# Side-chain chemistry of a minibinder against RuvC

How can a pair of helices cover a surface where oily side chains lie among lysines and glycine-bearing loops? Burying nonpolar groups is favorable, but any charge or backbone polar group that loses its water needs a new partner. A 63-residue minibinder faces this problem on the crossover junction endodeoxyribonuclease RuvC from Deferribacterales.

Target sequence: MGVDPGLNCTGIGIVQVWPGKVEYVAHEVVRTDSKDPLPVRLGVICGGIRSALAEYKPSCSAVEDVFYSVNVKSAMLLGQTRGAIIATLLAGDIEVREFTALQIKKAVVGYGKADKQQVKKMVEVLLGRKMGNVPLDVTDALACGICLGFNLTGRLAF

Starting binder sequence: QKSSAEERRELIERRNEQFAVMFQYIGEELEKERGNGEAYRELLADLANVERRYRAFLREAAQ

A model of the two together, with the target as the first chain:
Amino acid sequence: MGVDPGLNCTGIGIVQVWPGKVEYVAHEVVRTDSKDPLPVRLGVICGGIRSALAEYKPSCSAVEDVFYSVNVKSAMLLGQTRGAIIATLLAGDIEVREFTALQIKKAVVGYGKADKQQVKKMVEVLLGRKMGNVPLDVTDALACGICLGFNLTGRLAF
Amino acid sequence: QKSSAEERRELIERRNEQFAVMFQYIGEELEKERGNGEAYRELLADLANVERRYRAFLREAAQ
Repeated sequence: MGVDPGLNCTGIGIVQVWPGKVEYVAHEVVRTDSKDPLPVRLGVICGGIRSALAEYKPSCSAVEDVFYSVNVKSAMLLGQTRGAIIATLLAGDIEVREFTALQIKKAVVGYGKADKQQVKKMVEVLLGRKMGNVPLDVTDALACGICLGFNLTGRLAF
Repeated sequence: QKSSAEERRELIERRNEQFAVMFQYIGEELEKERGNGEAYRELLADLANVERRYRAFLREAAQ
């Protein structure tokens, strides 16, 4: 399971990986209301994470290690969101790995400065599936899960 | 419905397409960064890494 943290919108991507094989399983989007207090918003996100763990029972998880914002408040809120997600995953007895956007992009697209549309294209190619109009948070979360799968199988070539 | 051989063939085709698109994207970026020494060198290193990954895939696919 790959997770793309965001206080407003968190992407969850679930893939199955074997030596030489990557398959799409599911994706989820967890949205929060910016008018709600932070504890409520984090509760919604963590509830979404627990629901996905219960339904799909993934063997491992990955969380994107997000870039620090120039805005201190935004960086702190994102850090709190990531911390809540990681704690929820660990409470569910699942291994948590972290990958930078650079690591994910190099694994999926081949180079670290890939744009979001290139990531989406490569996710579609790898999974043999068009994603349509899903939010890019979903394709980023799927890319994170693919990167995790390659790392766990020791297969940089897939 | 699908045989094991058909599943393996489809997987190999998807992975070949992935590598082709990766080579295409890096090739396009190399053209854009021609004359930009630092960015160009980083892309050449990325290309070398993708080539290494492709060779490993080909060895595995031959088994």

Nothing here is measured: all structures and all effects on binding are computed predictions. Each variant makes one substitution in the binder and is compared with the baseline, the best design up to that point.

## E17->F

Is the E17->F variant predicted to bind more tightly or more loosely than the baseline? Neither; the two rank about level. On the binder's first helix, glutamate and phenylalanine both rest against target V125. Small additions elsewhere in the interface bring no clear benefit, so E17 stays.

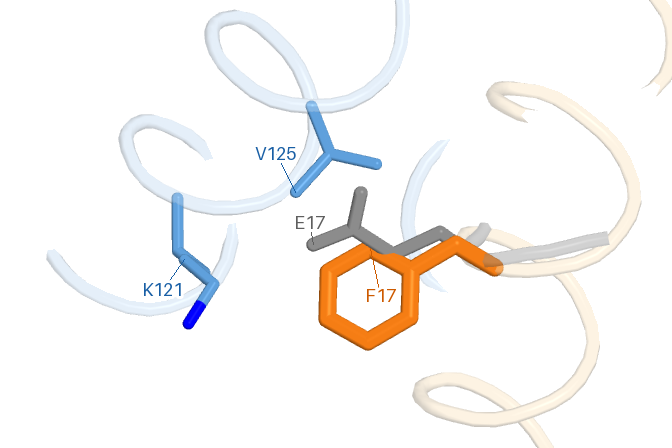
E17->F beside target K121 and V125, with the old side chain gray, the new one orange and target residues blue. Only one of the repeated predictions is pictured each time, with dashes for its possible hydrogen bonds; only those that persist from model to model count as bonds in the text.

## R15->L

Is R15->L an upgrade? No, it is a large predicted downgrade. R15, also on the first helix, hydrogen-bonds to the backbone of target A157 and lies against target F158. Leucine's side chain cannot make that bond, which may matter, but the variant cannot be placed reliably on the target, so its contacts are unknown.

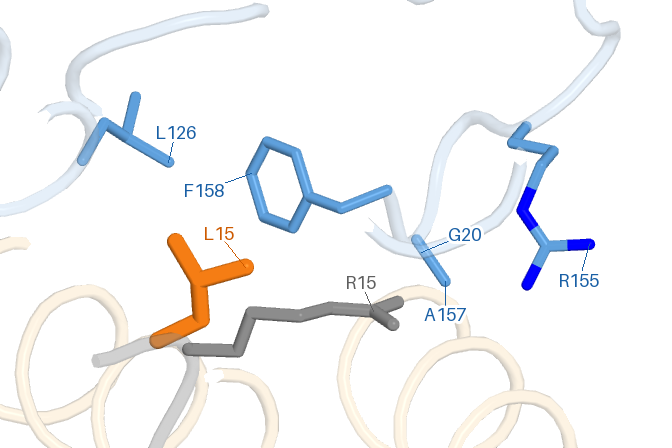
R15->L laid onto the baseline pose, with target G20, L126, R155, A157 and F158.

## R15->Y

A quick check on R15->Y: gain, loss or wash? A predicted gain. Tyrosine gives up arginine's backbone bond but keeps target F158 and reaches target V22, L126, F150 and L156. Its broad ring plausibly suits this nonpolar cluster. Binder R14 and Q18 also gain hydrogen bonds to the target backbone, at V22 and V108 respectively. Y15 enters the baseline.

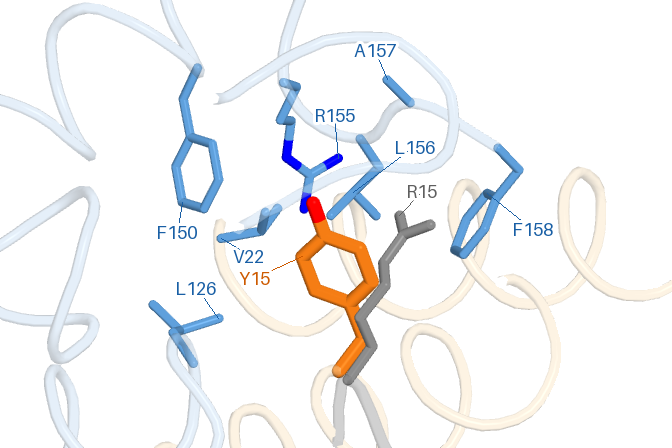
R15->Y among target V22, L126, F150, R155, L156, A157 and F158.

## Y25->W

For binding, do we keep or toss Y25->W? Keep; predicted binding improves. Farther along the first helix, tyrosine touches target V109, Q118 and M122. Tryptophan retains these and adds target K121, perhaps because its larger ring system can reach the hydrocarbon part of the lysine. The baseline now carries Y15 and W25.

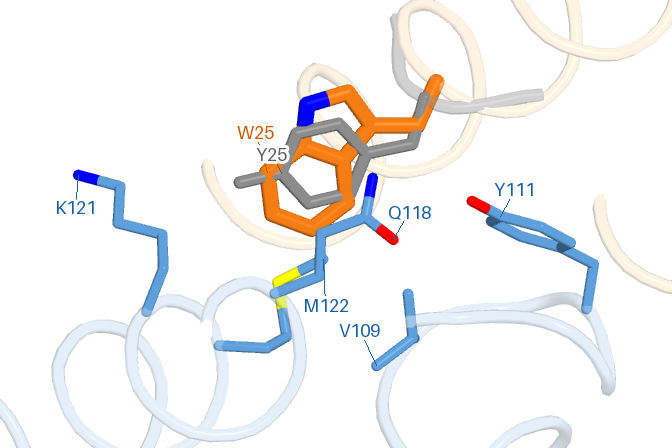
Y25->W with target V109, Y111, Q118, K121 and M122.

## Y15->M

Does Y15->M affect how the binder holds the target? It seems to: predicted binding weakens sharply. Tyrosine spans target V22, L126, F150, L156 and F158, whereas the methionine variant yields no dependable bound structure. A flexible chain may be a poor replacement for a rigid ring, even among nonpolar neighbors.

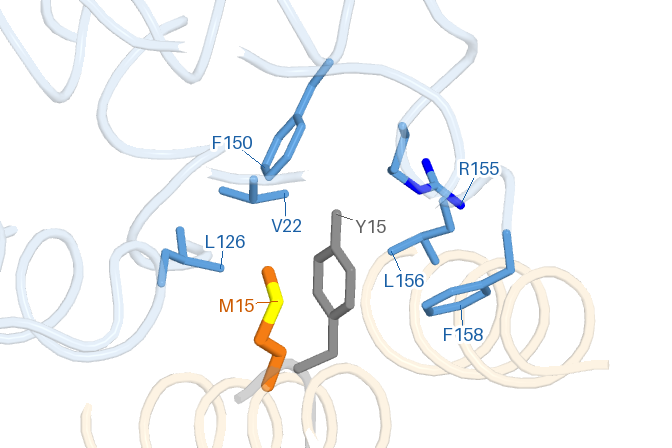
Y15->M laid onto the baseline pose, with target V22, L126, F150, R155, L156 and F158.

## F57->M

Does F57->M leave the target bound more firmly than the baseline does? No, far less firmly, according to the prediction. F57 sits on the binder's second helix and meets target F158, which binder Y15 also touches. Losing a pairing of aromatic rings could explain the drop, though the variant's position on the target is too uncertain to tell.

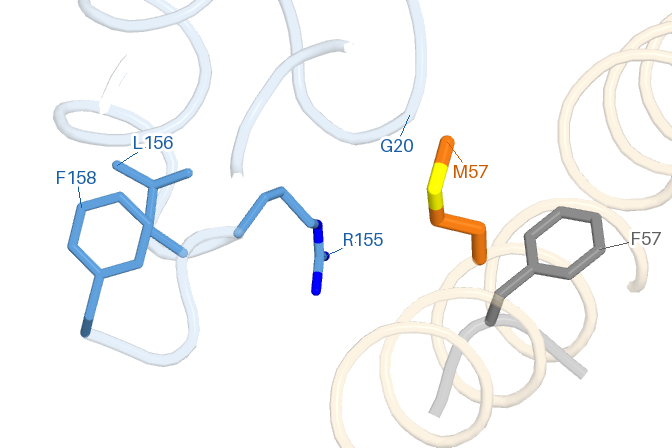
F57->M near target G20, R155, L156 and F158.

## W25->F

Relative to the baseline, is W25->F a tighter or a looser binder? It is predicted to be much looser. Phenylalanine touches the same target residues as tryptophan: V109, Q118, K121 and M122. However, the binder shifts, and its L11 and I12 lose target F158 while other contacts form. The smaller ring may need a different seating, but the local contacts alone do not explain the loss.

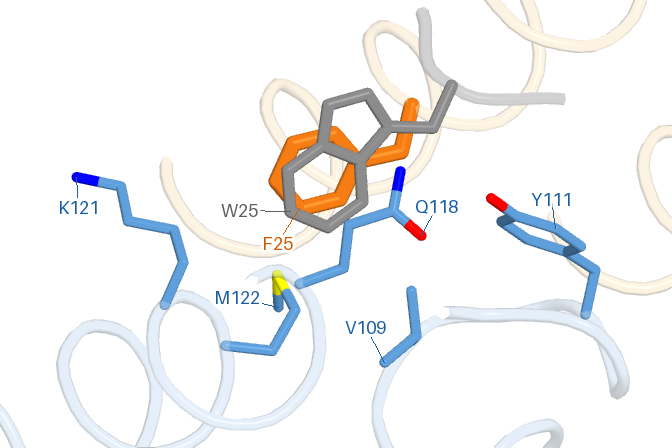
W25->F with target V109, Y111, Q118, K121 and M122.

## Y15->T

Does Y15->T count as an upgrade? No, the computed result is a steep downgrade. Threonine keeps a hydroxyl group but is probably too short to cover the target cluster around V22, L126 and F158. No trustworthy bound arrangement emerges, which suggests that a hydroxyl alone cannot stand in for tyrosine.

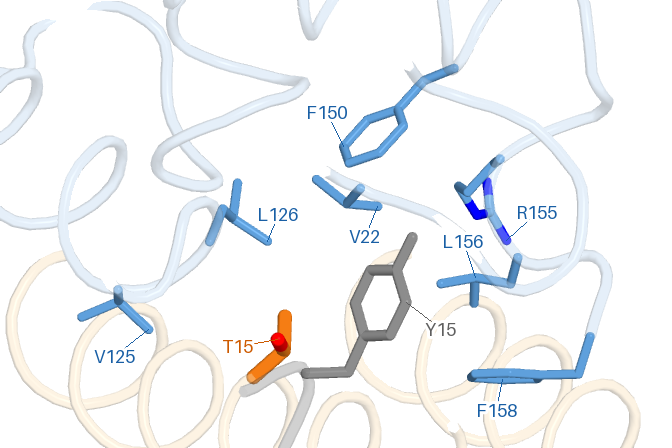
Y15->T laid onto the baseline pose, with target V22, V125, L126, F150, R155, L156 and F158.

## Q18->I

Is Q18->I a gain, a loss or a wash? A large predicted loss. In the middle of the first helix, glutamine touches target M122 and L126 and hydrogen-bonds to the backbone of target V108. Isoleucine keeps the packing and adds target V125, but forfeits the bond, possibly leaving a backbone group without a partner. Binder L11 and I12 also lose contacts.

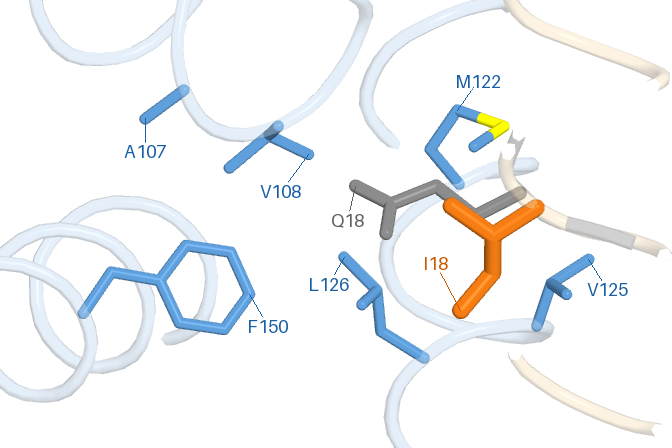
Q18->I among target A107, V108, M122, V125, L126 and F150.

## Q18->W

Q18->W: keep or toss? Keep; binding is expected to improve. Tryptophan preserves the bond to the target V108 backbone and the contacts with target M122 and L126, and it now nestles against target V108 and F150 too. Its ring NH can donate a hydrogen bond as glutamine's amide does, so it apparently adds nonpolar coverage without isoleucine's sacrifice. W18 joins Y15 and W25 in the baseline.

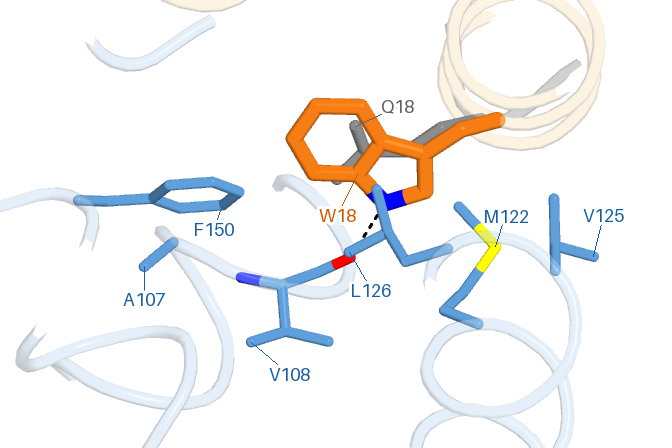
Q18->W among target A107, V108, M122, V125, L126 and F150.

## S4->P

Does S4->P affect binding? It doesn't appear to in the prediction. Neither residue makes a lasting target contact from this spot near the start of the first helix, where proline is generally easier to accommodate than in mid-helix. Some contacts elsewhere rearrange with no clear net effect, and S4 stays.

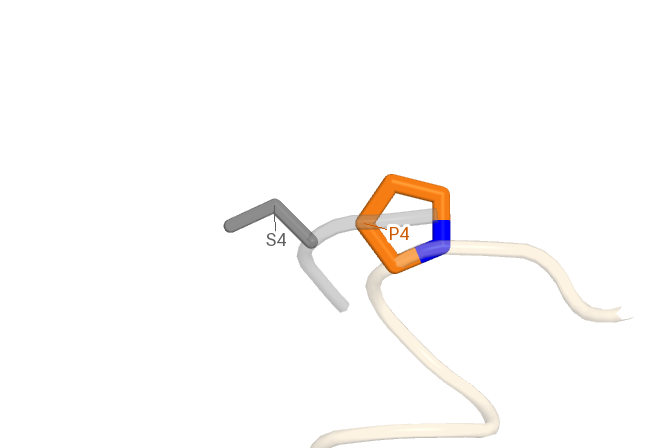
S4->P, with no target residue close enough to be drawn.

## W25->V

Is the target held more firmly with W25->V? No, less firmly in the model. Valine leaves tryptophan's target partners V109, Q118, K121 and M122 and touches target Y111 instead. Lost coverage is a likely cost, yet the penalty is milder than with phenylalanine, so size alone does not order the results here.

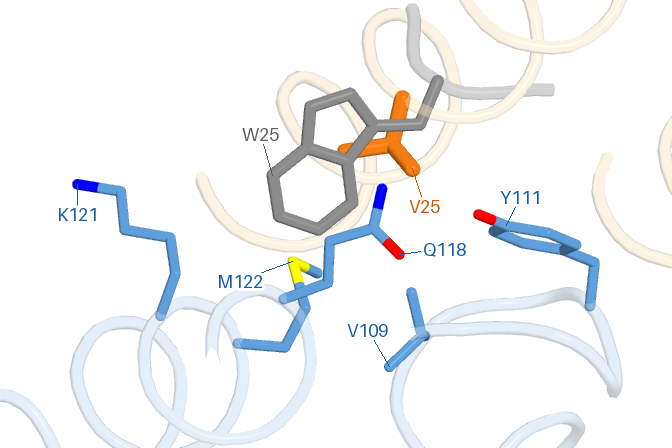
W25->V with target V109, Y111, Q118, K121 and M122.

## Y15->I

Does Y15->I make a tighter or a looser binder than the baseline? A far looser one, as computed. In this baseline, tyrosine lies against target V22, L126 and F158. Isoleucine, like leucine, methionine and threonine, leaves the binder without a well-defined placement. Hydrophobicity alone seems insufficient here; reach and shape probably matter too.

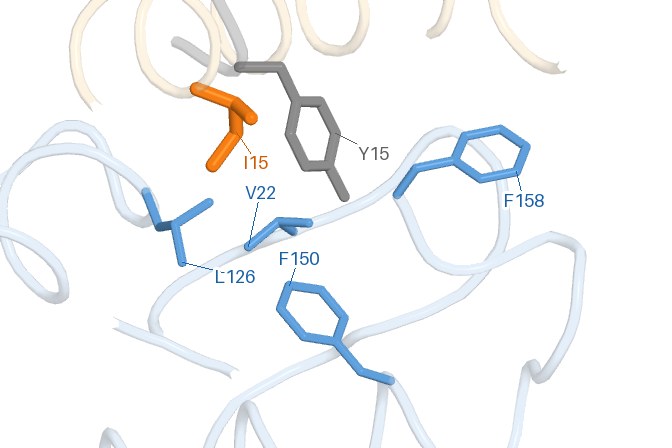
Y15->I laid onto the baseline pose, with target V22, L126, F150 and F158.

## D46->W

Is D46->W an upgrade? No, a predicted downgrade. From the second helix, aspartate forms a salt bridge with target K106 and touches target Y111. Tryptophan touches both and adds target L102 and G112, but cannot pair with the charge. The salt bridge between binder R14 and target E23 also disappears. The extra packing apparently fails to repay these losses.

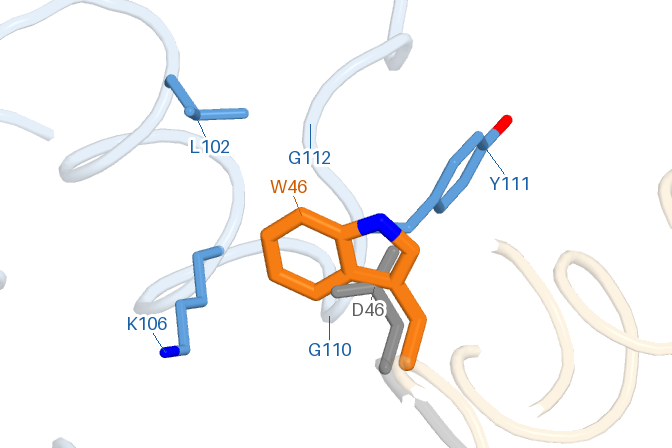
D46->W near target L102, K106, G110, Y111 and G112.

## R14->L

What about R14->L: gain, loss or wash? A heavy loss in predicted binding. This first-helix arginine hydrogen-bonds to the target backbone at V22 and L126, forms a salt bridge with target E23, and lies along target L126, L127 and G128. Leucine retains only the packing against L126. The position seems to need arginine's length and polar tip.

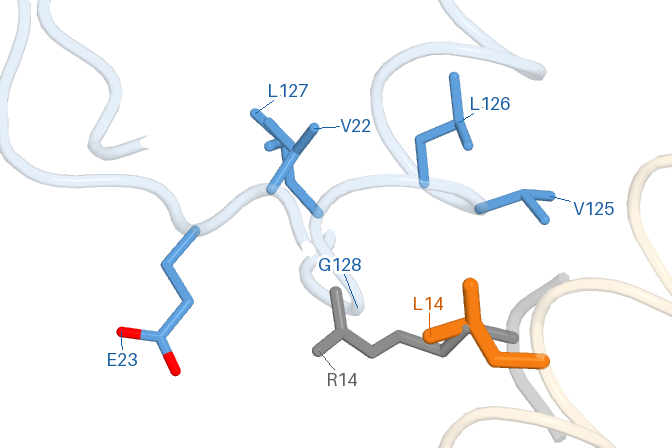
R14->L with target V22, E23, V125, L126, L127 and G128.

## W25->E

Do we keep or toss W25->E? Toss; modelled binding worsens greatly. Glutamate forms a salt bridge with target K121 but surrenders tryptophan's packing against that lysine and target V109, Q118 and M122. Binder M22 also loses target M122, and binder R14 loses its salt bridge. The new charge pair is probably poor compensation for uncovering this patch.

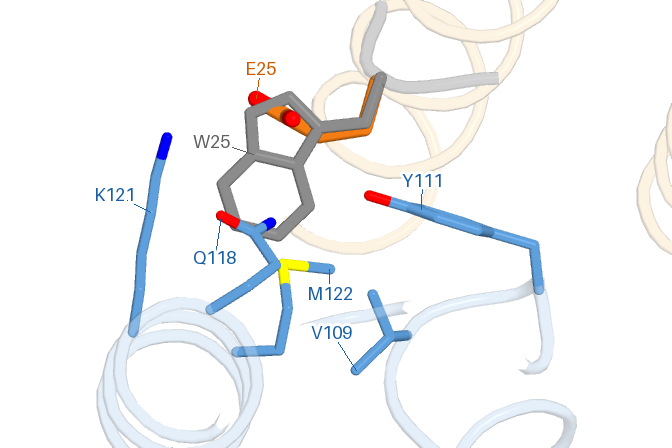
W25->E with target V109, Y111, Q118, K121 and M122.

## R53->W

Does R53->W change how the target is bound? It seems to: computed binding weakens. On the second helix, arginine hydrogen-bonds to the target backbone at K106 and A107. Tryptophan still touches A107 and reaches target F150 and L156, but makes neither bond. Those bonds appear to be worth more than the added nonpolar contact, and R53 stays.

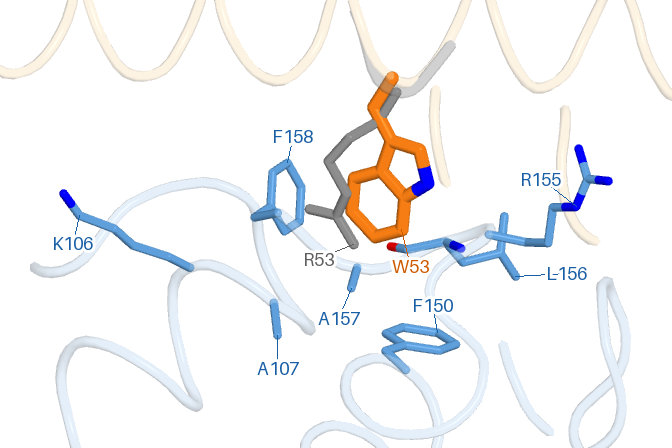
R53->W near target K106, A107, F150, R155, L156, A157 and F158.

## What this target wants from a binder

The best design of the series carries R15->Y/Q18->W/Y25->W. It is predicted to bind far better than the starting design, and its interface is modelled with confidence.

Final binder sequence: QKSSAEERRELIERYNEWFAVMFQWIGEELEKERGNGEAYRELLADLANVERRYRAFLREAAQ

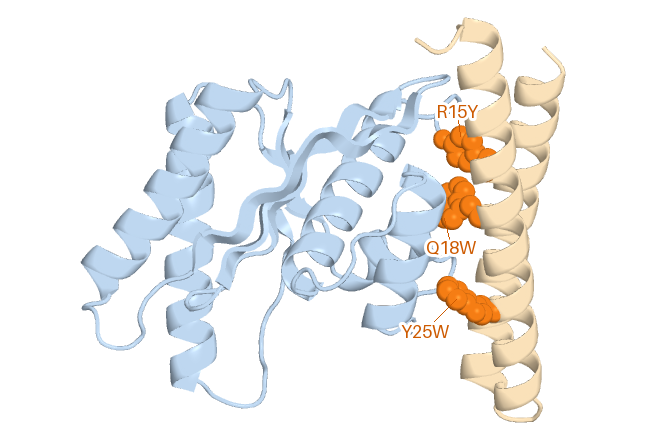
The whole final complex, with the target pale blue, the binder pale orange and the R15->Y/Q18->W/Y25->W side chains as orange spheres.

The predictions favor large aromatic side chains at three positions on the binder's first helix. Position 15 does best with tyrosine across target V22, L126 and F158. Position 18 does best with tryptophan, which combines nonpolar packing with a hydrogen bond to the target V108 backbone. Position 25 prefers tryptophan over target V109, Q118, K121 and M122. On the second helix, phenylalanine is favored over methionine at position 57, next to target F158.

Around these rings, the predictions favor keeping polar partners: binder R14 for target E23 and nearby backbone, binder D46 for the charge of target K106, and binder R53 for the target backbone at K106 and A107.

They disfavor replacing the interface rings with smaller or non-aromatic side chains, and trading a hydrogen bond or salt bridge for nonpolar bulk at binder positions 14, 18, 46 or 53. The substitutions tried at binder positions 4 and 17 make little predicted difference. Added bulk appears to pay where it fits a nonpolar patch and leaves the important polar groups partnered.